Scientist: The target is a DUF4143 domain-containing protein, possibly just one domain of it: MDTGMINALGFSFSKNIGKLMENIVAVELLRQKSGSSSRPGIFYWKDHQHREVDFVIRKGTVVSQLIQVCYDINDPKTRERELKSLIRAKSEMGCSDLLVITWDRESVEEYKGNSIRFVPLWKWLQG

The starting nanobody, numbered sequentially along its chain, is: QVQLQESGGGLVQAGGSLRLSCAASERLSSFKAVGWFRQAPGREREFLAQILSSGGAEYYAESVKDRTTISRDNAKNTVYLEMNNLNADDTGIYFCAANRGKGLLTDNDADYWGQGTQVTVSS

The predicted pose of the binder on its target:
């Protein structure tokens, strides 16, 4: 068995799972929007330094929630990138509801003075 | 009086790309946001993308984020929309919009609107 091929397939599978998680979250958010009288806006945010937030939820004139979707939040480089982007978006928009949807991590953590919820996708989908 | 002039519309082949331009009669820095909407026949106008003057942050509708890019050229007072992999559902009138006193363009509510430019996607 070619170990190089196995590693390449594993890496591709991990990237694909992260994108699949994002797509699942997008579909669920659109479903919730369709069933809601408020019809919240759902947006993707990116700044000129390529910091990104996967979902920005806007109710009326205010941003009500910022959501990152992350398969492997345990990787320190990935964690720093995801949380730093989330905090930057918070400072621009004034939103205090910071959520990271994960594969399996569940916690509430402080990061640079901000409370951030980590919720597994399966639990987030239950409501 | 603020004027926003769209260009680059027309007939586009399915699977192709569009690049629209919105030339403003003022410096782009005089607006908080400049962006794009579209309206398909019989449908309400929908937000596509915007770019903010401060920091250059970009917002995209989730439905088009993977194939859409907004950009600007401050020297030309122009904002651009590129959209790839077009299909028939992309047919409609594309509007440039800008806010000075209002917030984000995502409320389909803008201080200034362009006339719109028709994009028609053929198979």
């Amino acid at each position: 068995m070619d170990t190089g091929m196995i590693n390449a397939l594993g890496f591709s599978f991990s990237k694909n799972i992260g994108k699949l998680m994002e797509n699942i979250v997008a579909v669920e958010l659109l479903r919730q929007k369709s069933g809601s009288s408020s019809r919240p806006g759902i947006f993707y945010w990116k700044d000129h330094q390529h910091r990104e937030v996967d979902f920005v939820i806007r109710k009326g004139t205010v941003v009500s929630q910022l959501i990152q979707v992350c398969y492997d939040i345990n990787d320190p480089k990935t964690r720093e990138r995801e949380l730093k982007s989330l905090i930057r978006a918070k400072s621009e928009m004034g939103c205090s509801d910071l959520l990271v949807i994960t594969w399996d991590r569940e916690s509430v953590e402080e990061y640079k003075g901000n409370s951030i919820r980590f919720v597994p996708l399966w639990k987030w989908l239950q409501g | 009086q603020v004027q926003l002039q769209e260009s680059g519309g027309g007939l586009v082949q399915a699977g192709g790309s569009l690049r629209l331009s919105c030339a403003a009669s003022e410096r782009l820095s005089s607006f908080k946001a400049v962006g794009w909407f579209r309206q398909a026949p019989g449908r309400e106008r929908e937000f596509l993308a915007q770019i903010l003057s401060s920091g250059g942050a970009e917002y995209y509708a989730e439905s088009v984020k993977d194939r859409t890019t907004i950009s600007r050229d401050n020297a030309k007072n122009t904002v651009y929309l590129e959209m790839n992999n077009l299909n028939a559902d992309d047919t409609g009138i594309y509007f440039c919009a800008a806010n000075r006193g209002k917030g984000l363009l995502t409320d389909n509510d803008a201080d200034y609107w362009g006339q719109g430019t028709q994009v028609t996607v053929s198979s």

Colleague: All the structures and binding effects here are computed predictions, not laboratory measurements.

Scientist: What does D107V do in the binder's CDR3?

Colleague: Predicted affinity falls. Neither aspartate nor valine makes steady contact with the target, and the binder's Y59 even gains a hydrogen bond to target W45, so the contacts don't explain the loss. The starting design remains the incumbent, our best so far.

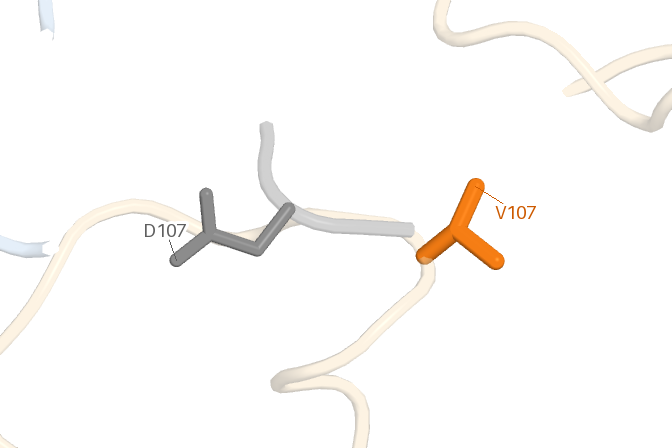
D107V, with the old binder laid onto the new pose and no target residue near enough to draw; close-ups show old side chains gray, new ones orange and target residues blue. The close-ups each come from a single predicted structure, whose polar contacts are dashed; the discussion ignores those that don't recur across predictions.

Scientist: What about Y59R in CDR2, with L104N and T106S in CDR3?

Colleague: The modelled interaction gets much weaker, and the variant has no reliable placement on the target. In the incumbent, Y59 rests against target W45 and M93, while L104 leans on target R58 and T106 grazes it. Making these positions more polar may cost hydrophobic contact, but their effects can't be separated here.

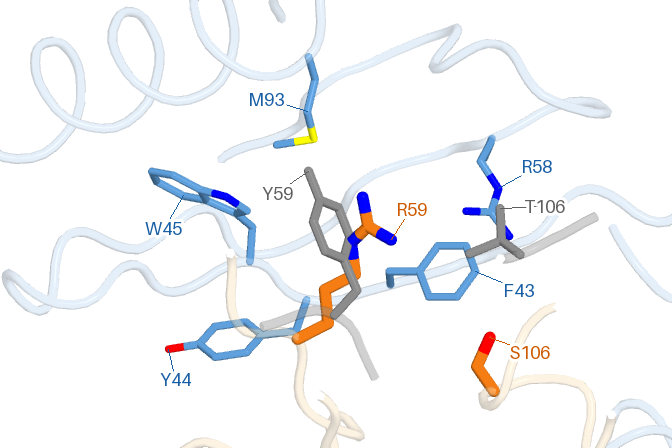
Y59R and T106S with target F43, Y44, W45, R58 and M93.

Scientist: And G55A and Y59H in CDR2, plus D107Y?

Colleague: That combination is predicted to weaken binding greatly, again without a trustworthy pose. The binder's G55 normally makes a backbone hydrogen bond to target H48, and histidine offers target W45 and M93 a smaller, more polar ring than tyrosine. Either change could matter, as could D107Y.

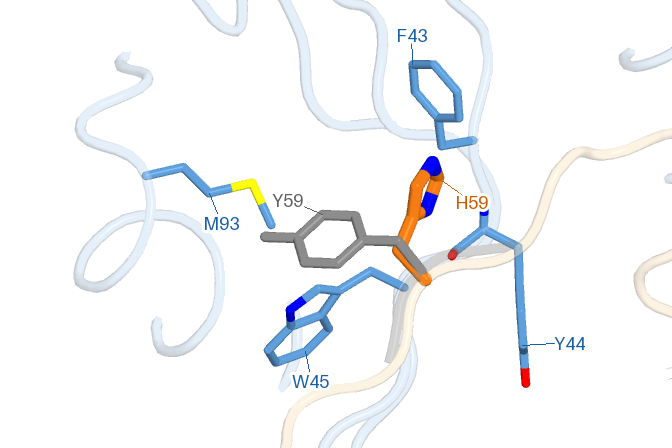
Y59H, laid onto the earlier pose, with target F43, Y44, W45 and M93.

Scientist: Suppose CDR2 takes G55I, G56S and A57L together.

Colleague: Predicted affinity drops sharply, and no dependable pose emerges. The original glycines sit by target H48, and A57 touches target W45. Enlarging all these neighbors at once may crowd the site or restrict backbone shapes that glycine allows.

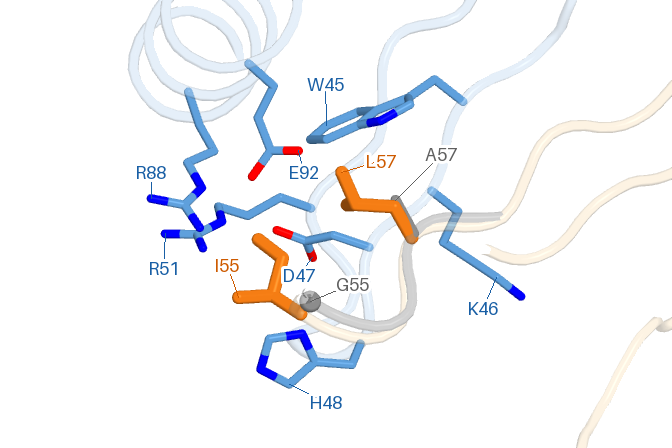
A57L and G55I, laid onto the earlier pose, near target W45, K46, D47 and H48.

Scientist: What happens with Y59R alone?

Colleague: Predicted affinity decreases steeply, so this mutation is enough by itself to leave the pose uncertain. The tyrosine lies against target W45 and M93, an aromatic ring and a greasy side chain. That surface probably offers little to compensate for burying arginine's charge.

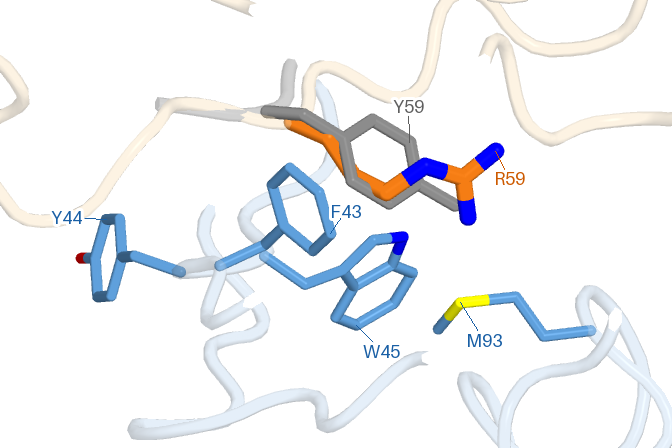
Y59R with target F43, Y44, W45 and M93.

Scientist: How about A57L, L104A and D107F?

Colleague: The modelled interaction becomes far weaker, with no convincing pose. Leucine changes the side chain facing target W45, and alanine shortens the one reaching target R58. With D107F also present, none can be singled out. The starting design is still the incumbent.

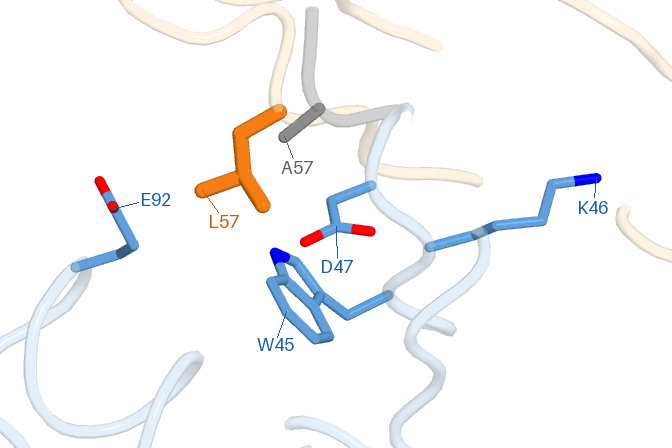
A57L with target W45, K46, D47 and E92.

Scientist: What comes of Y59L, L104F and N108K?

Colleague: Predicted affinity rises substantially, and this variant becomes the incumbent. Where tyrosine touched target W45 and M93, L59 nestles against F43, W45 and V56, a hydrophobic patch that plausibly suits a compact, branched side chain. The binder's F104 keeps the contact with target R58, and aromatic rings generally pair well with arginine. K108 has no steady partner.

Elsewhere, the binder's framework E62 gains contact with target I42, including a hydrogen bond between their backbones. The credit belongs to the mutations as a set.

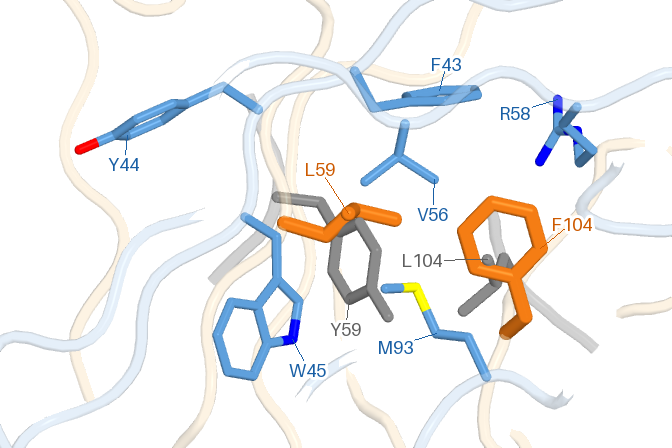
Y59L and L104F with target F43, W45, V56, R58 and M93.

Scientist: From there, what do E58D and L59W do in CDR2?

Colleague: They are predicted to weaken binding considerably. The binder's D58 keeps the backbone hydrogen bond to target K46 but loses glutamate's salt bridge and packing there, presumably because it is shorter. Tryptophan covers leucine's patch and adds target M93, and F104 reaches target T61, yet E62 loses its backbone bond to target I42. The bulky ring may shift the fit.

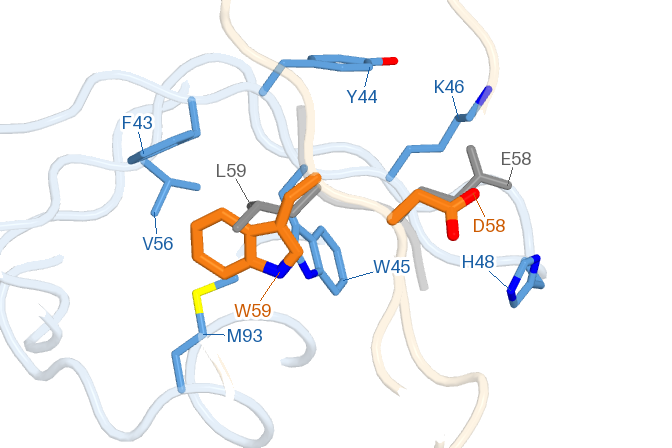
L59W and E58D with target F43, W45, K46, V56 and M93.

Scientist: And L59R paired with T106A?

Colleague: Predicted affinity falls a long way, and the binder can't be placed with confidence. T106 only brushes target R58, whereas L59 sits against target F43, W45 and V56. Since arginine at 59 was damaging alone, it is the likelier cause.

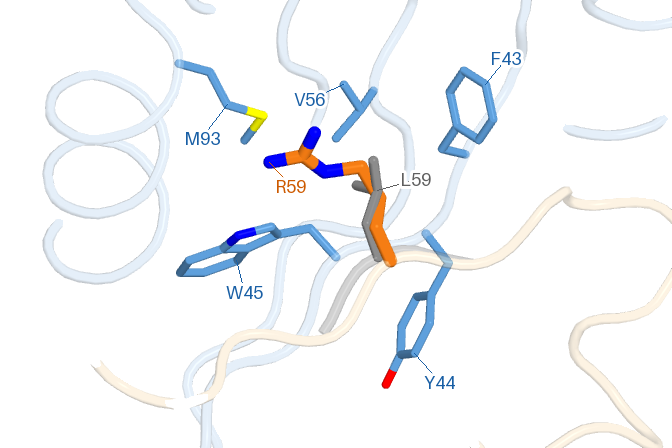
L59R with target F43, Y44, W45, V56 and M93.

Scientist: What about F104Y and L105H in CDR3?

Colleague: The modelled interaction gets much weaker. Y104 still touches target R58, adds V63 and M93, and forms hydrogen bonds with R58 and the backbone of E92. H105 preserves leucine's backbone bond to target R58. These contacts don't account for the decline, though the cost of pulling polar groups out of water might contribute.

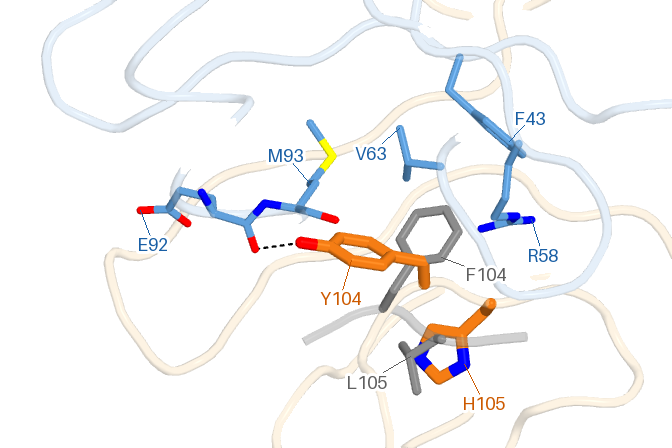
F104Y and L105H with target F43, R58, V63, E92 and M93.

Scientist: How does a variant with G56A, E58T and F104L fare?

Colleague: Predicted affinity decreases markedly. T58 hydrogen-bonds to the backbone of target K46 but can't form the salt bridge, and the binder's E62 loses its hold on target I42. A56 skims target H48 as glycine did, and L104 touches target F43, R58 and V63. As with E58D, the lost charge pair is a suspect, though it isn't isolated.

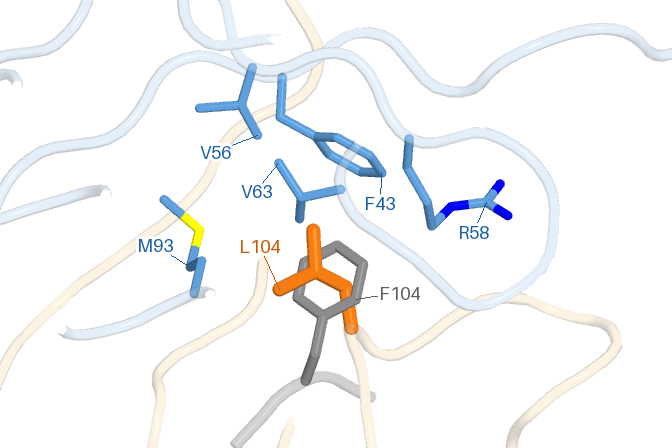
F104L with target F43, V56, R58, V63 and M93.

Scientist: What does A57S do on its own?

Colleague: It is predicted to strengthen binding, so it joins the incumbent. Serine keeps alanine's contacts with target W45 and D47 and adds a hydrogen bond to target E92, which the binder's L52 now touches too. The likely benefit is a hydroxyl that finds an acidic partner without disturbing the existing fit.

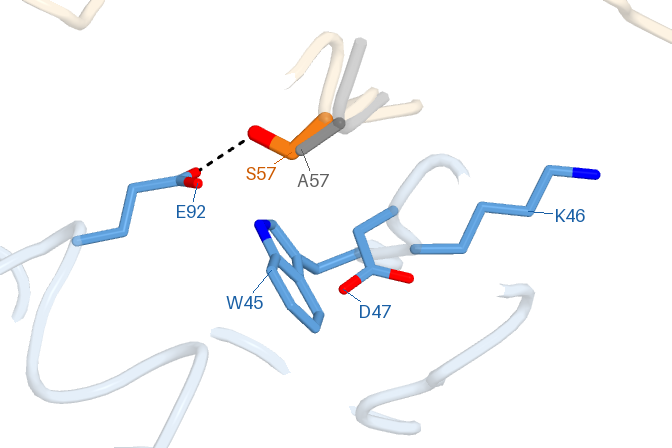
A57S with target W45, K46, D47 and E92.

Scientist: And if that design takes G55S, F104L and A110V?

Colleague: Predicted affinity stays about level, and the incumbent stands. S55 trades glycine's backbone bond to target H48 for a hydrogen bond to target E92. L104 still meets target R58; T106 gains contact with that arginine while L105 loses its backbone bond to it. V110, like alanine, has no lasting contact. Gains and losses may cancel.

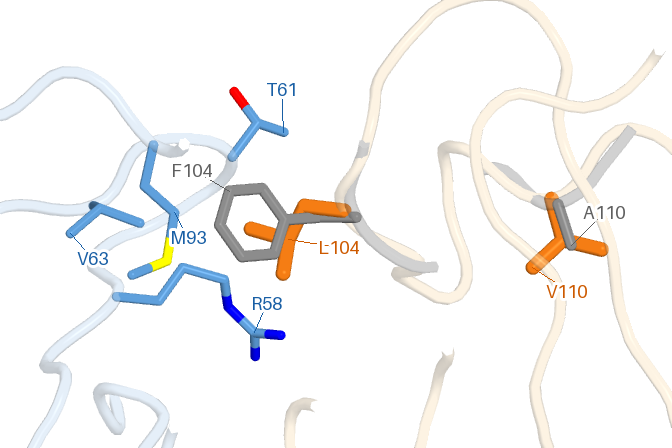
F104L and A110V with target R58, T61, V63 and M93.

Scientist: What about L52G, G55S and L105I?

Colleague: The modelled interaction is essentially unchanged, so none is kept. G52 gives up leucine's contact with target E92, S55 retains the backbone bond to target H48, and I105 only grazes target R58, without leucine's backbone bond. Those lost contacts appear dispensable in this setting.

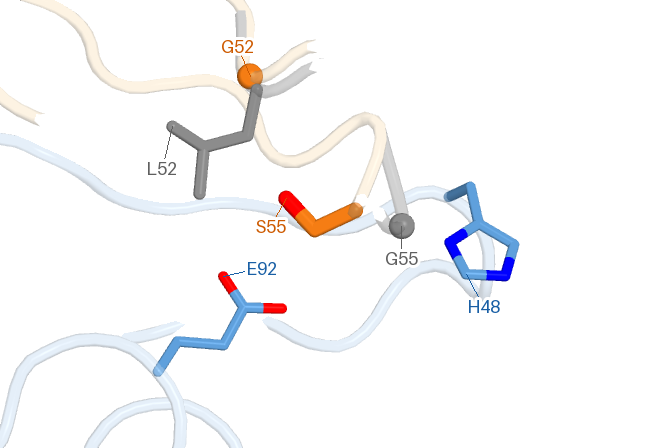
G55S and L52G with target H48 and E92.

Scientist: How do L52N in CDR2 and G103L in CDR3 turn out?

Colleague: Predicted affinity increases, making this the incumbent. Glycine 103 had no steady contact, whereas leucine reaches target M93, a natural hydrophobic partner. N52 touches target E92 more lightly than leucine did, and L105 loses its backbone bond to target R58. Covering the methionine is a plausible explanation, although asparagine may also suit the acidic surroundings.

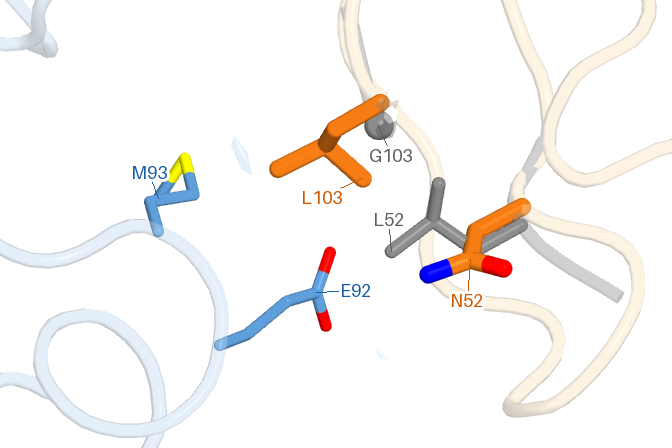
L52N and G103L with target E92 and M93.

Scientist: What happens with L59K and F104Y?

Colleague: The pair is predicted to weaken binding severely. K59 keeps target F43 but loses W45, and brings its positive charge close to target R58, where repulsion is likely. The incumbent's F104 now spans target R58, T61, V63 and M93; tyrosine retains only M93, and the binder's L103 loses that methionine. Both loops fit less well.

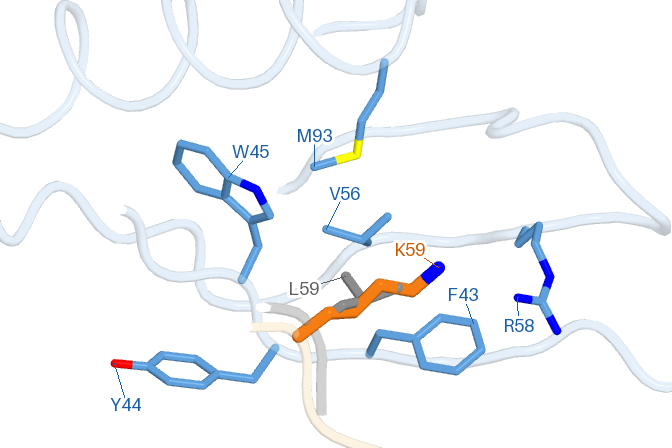
L59K with target F43, W45, V56, R58 and M93.

Scientist: And N52L together with S57W?

Colleague: Predicted affinity hardly moves, so the incumbent stays. Tryptophan preserves serine's contacts with target W45 and D47 and the hydrogen bond to E92, while also lying against E92 and M93. L52 has no steady partner, and the binder's E58 loses its salt bridge and packing with target K46. Position 57 can evidently hold a large residue, but that loss may offset the added surface.

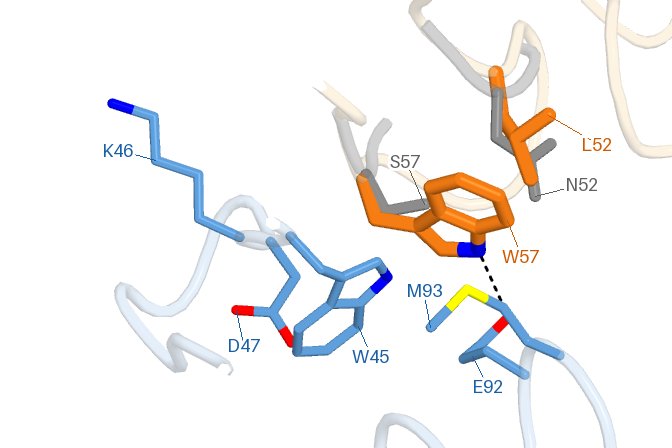
S57W and N52L with target W45, K46, D47, E92 and M93.

Scientist: What do G56S, S57A and F104Y do?

Colleague: The modelled interaction gets weaker. S56 sits more firmly against target H48, but A57 keeps only target W45, losing D47 and the hydrogen bond to E92. Y104 touches target R58, T61 and V63, yet both it and L103 lose target M93. The decline fits the earlier benefit of S57, though the uncovered methionine may contribute.

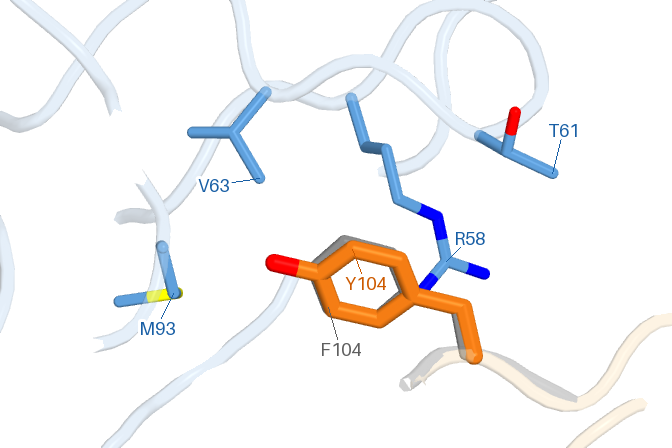
F104Y with target R58, T61, V63 and M93.

Scientist: Which design is best overall?

Colleague: The one carrying L52N, A57S, Y59L, G103L, L104F and N108K. Its predicted affinity is far above that of the start, and its interface is modelled with confidence.

Its sequence is: QVQLQESGGGLVQAGGSLRLSCAASERLSSFKAVGWFRQAPGREREFLAQINSSGGSELYAESVKDRTTISRDNAKNTVYLEMNNLNADDTGIYFCAANRGKLFLTDKDADYWGQGTQVTVSS

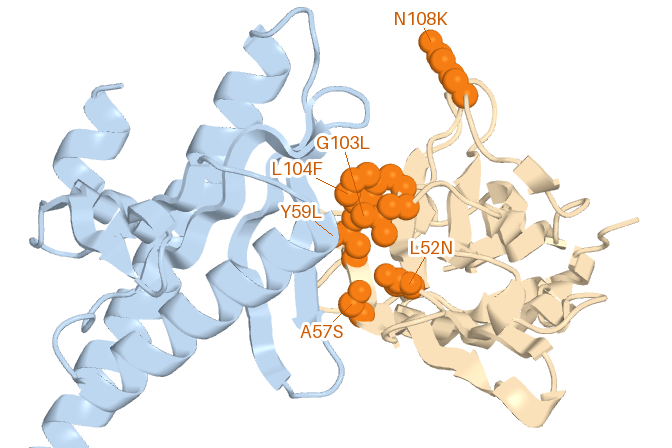
The final complex, with the target pale blue, the binder pale orange and side chains that differ from the start as orange spheres.

Scientist: So what does this target want from a binder?

Colleague: The predictions favor pairing with the edge of its strand: binder E58, Y60 and E62 make backbone hydrogen bonds to target K46, Y44 and I42. The framework adds side-chain contacts, with F47 against target F43, Y60 and K65 against Y44, and E62 against I42 and F55.

In CDR2, they favor a compact hydrophobic residue at 59 for target F43 and W45, glutamate at 58 to reach target K46, and a hydrogen-bond donor such as serine at 57 for target E92. In CDR3, they favor leucine at 103 for target M93 and phenylalanine at 104 across target R58, T61, V63 and M93, although leucine at 104 is tolerated in one combination.

The clearest thing to avoid is positive charge at 59. Shortening E58 or placing tyrosine at 104 also accompanies weaker predicted binding each time, though always alongside other mutations. Extra contacts alone are no assurance of a stronger modelled interaction.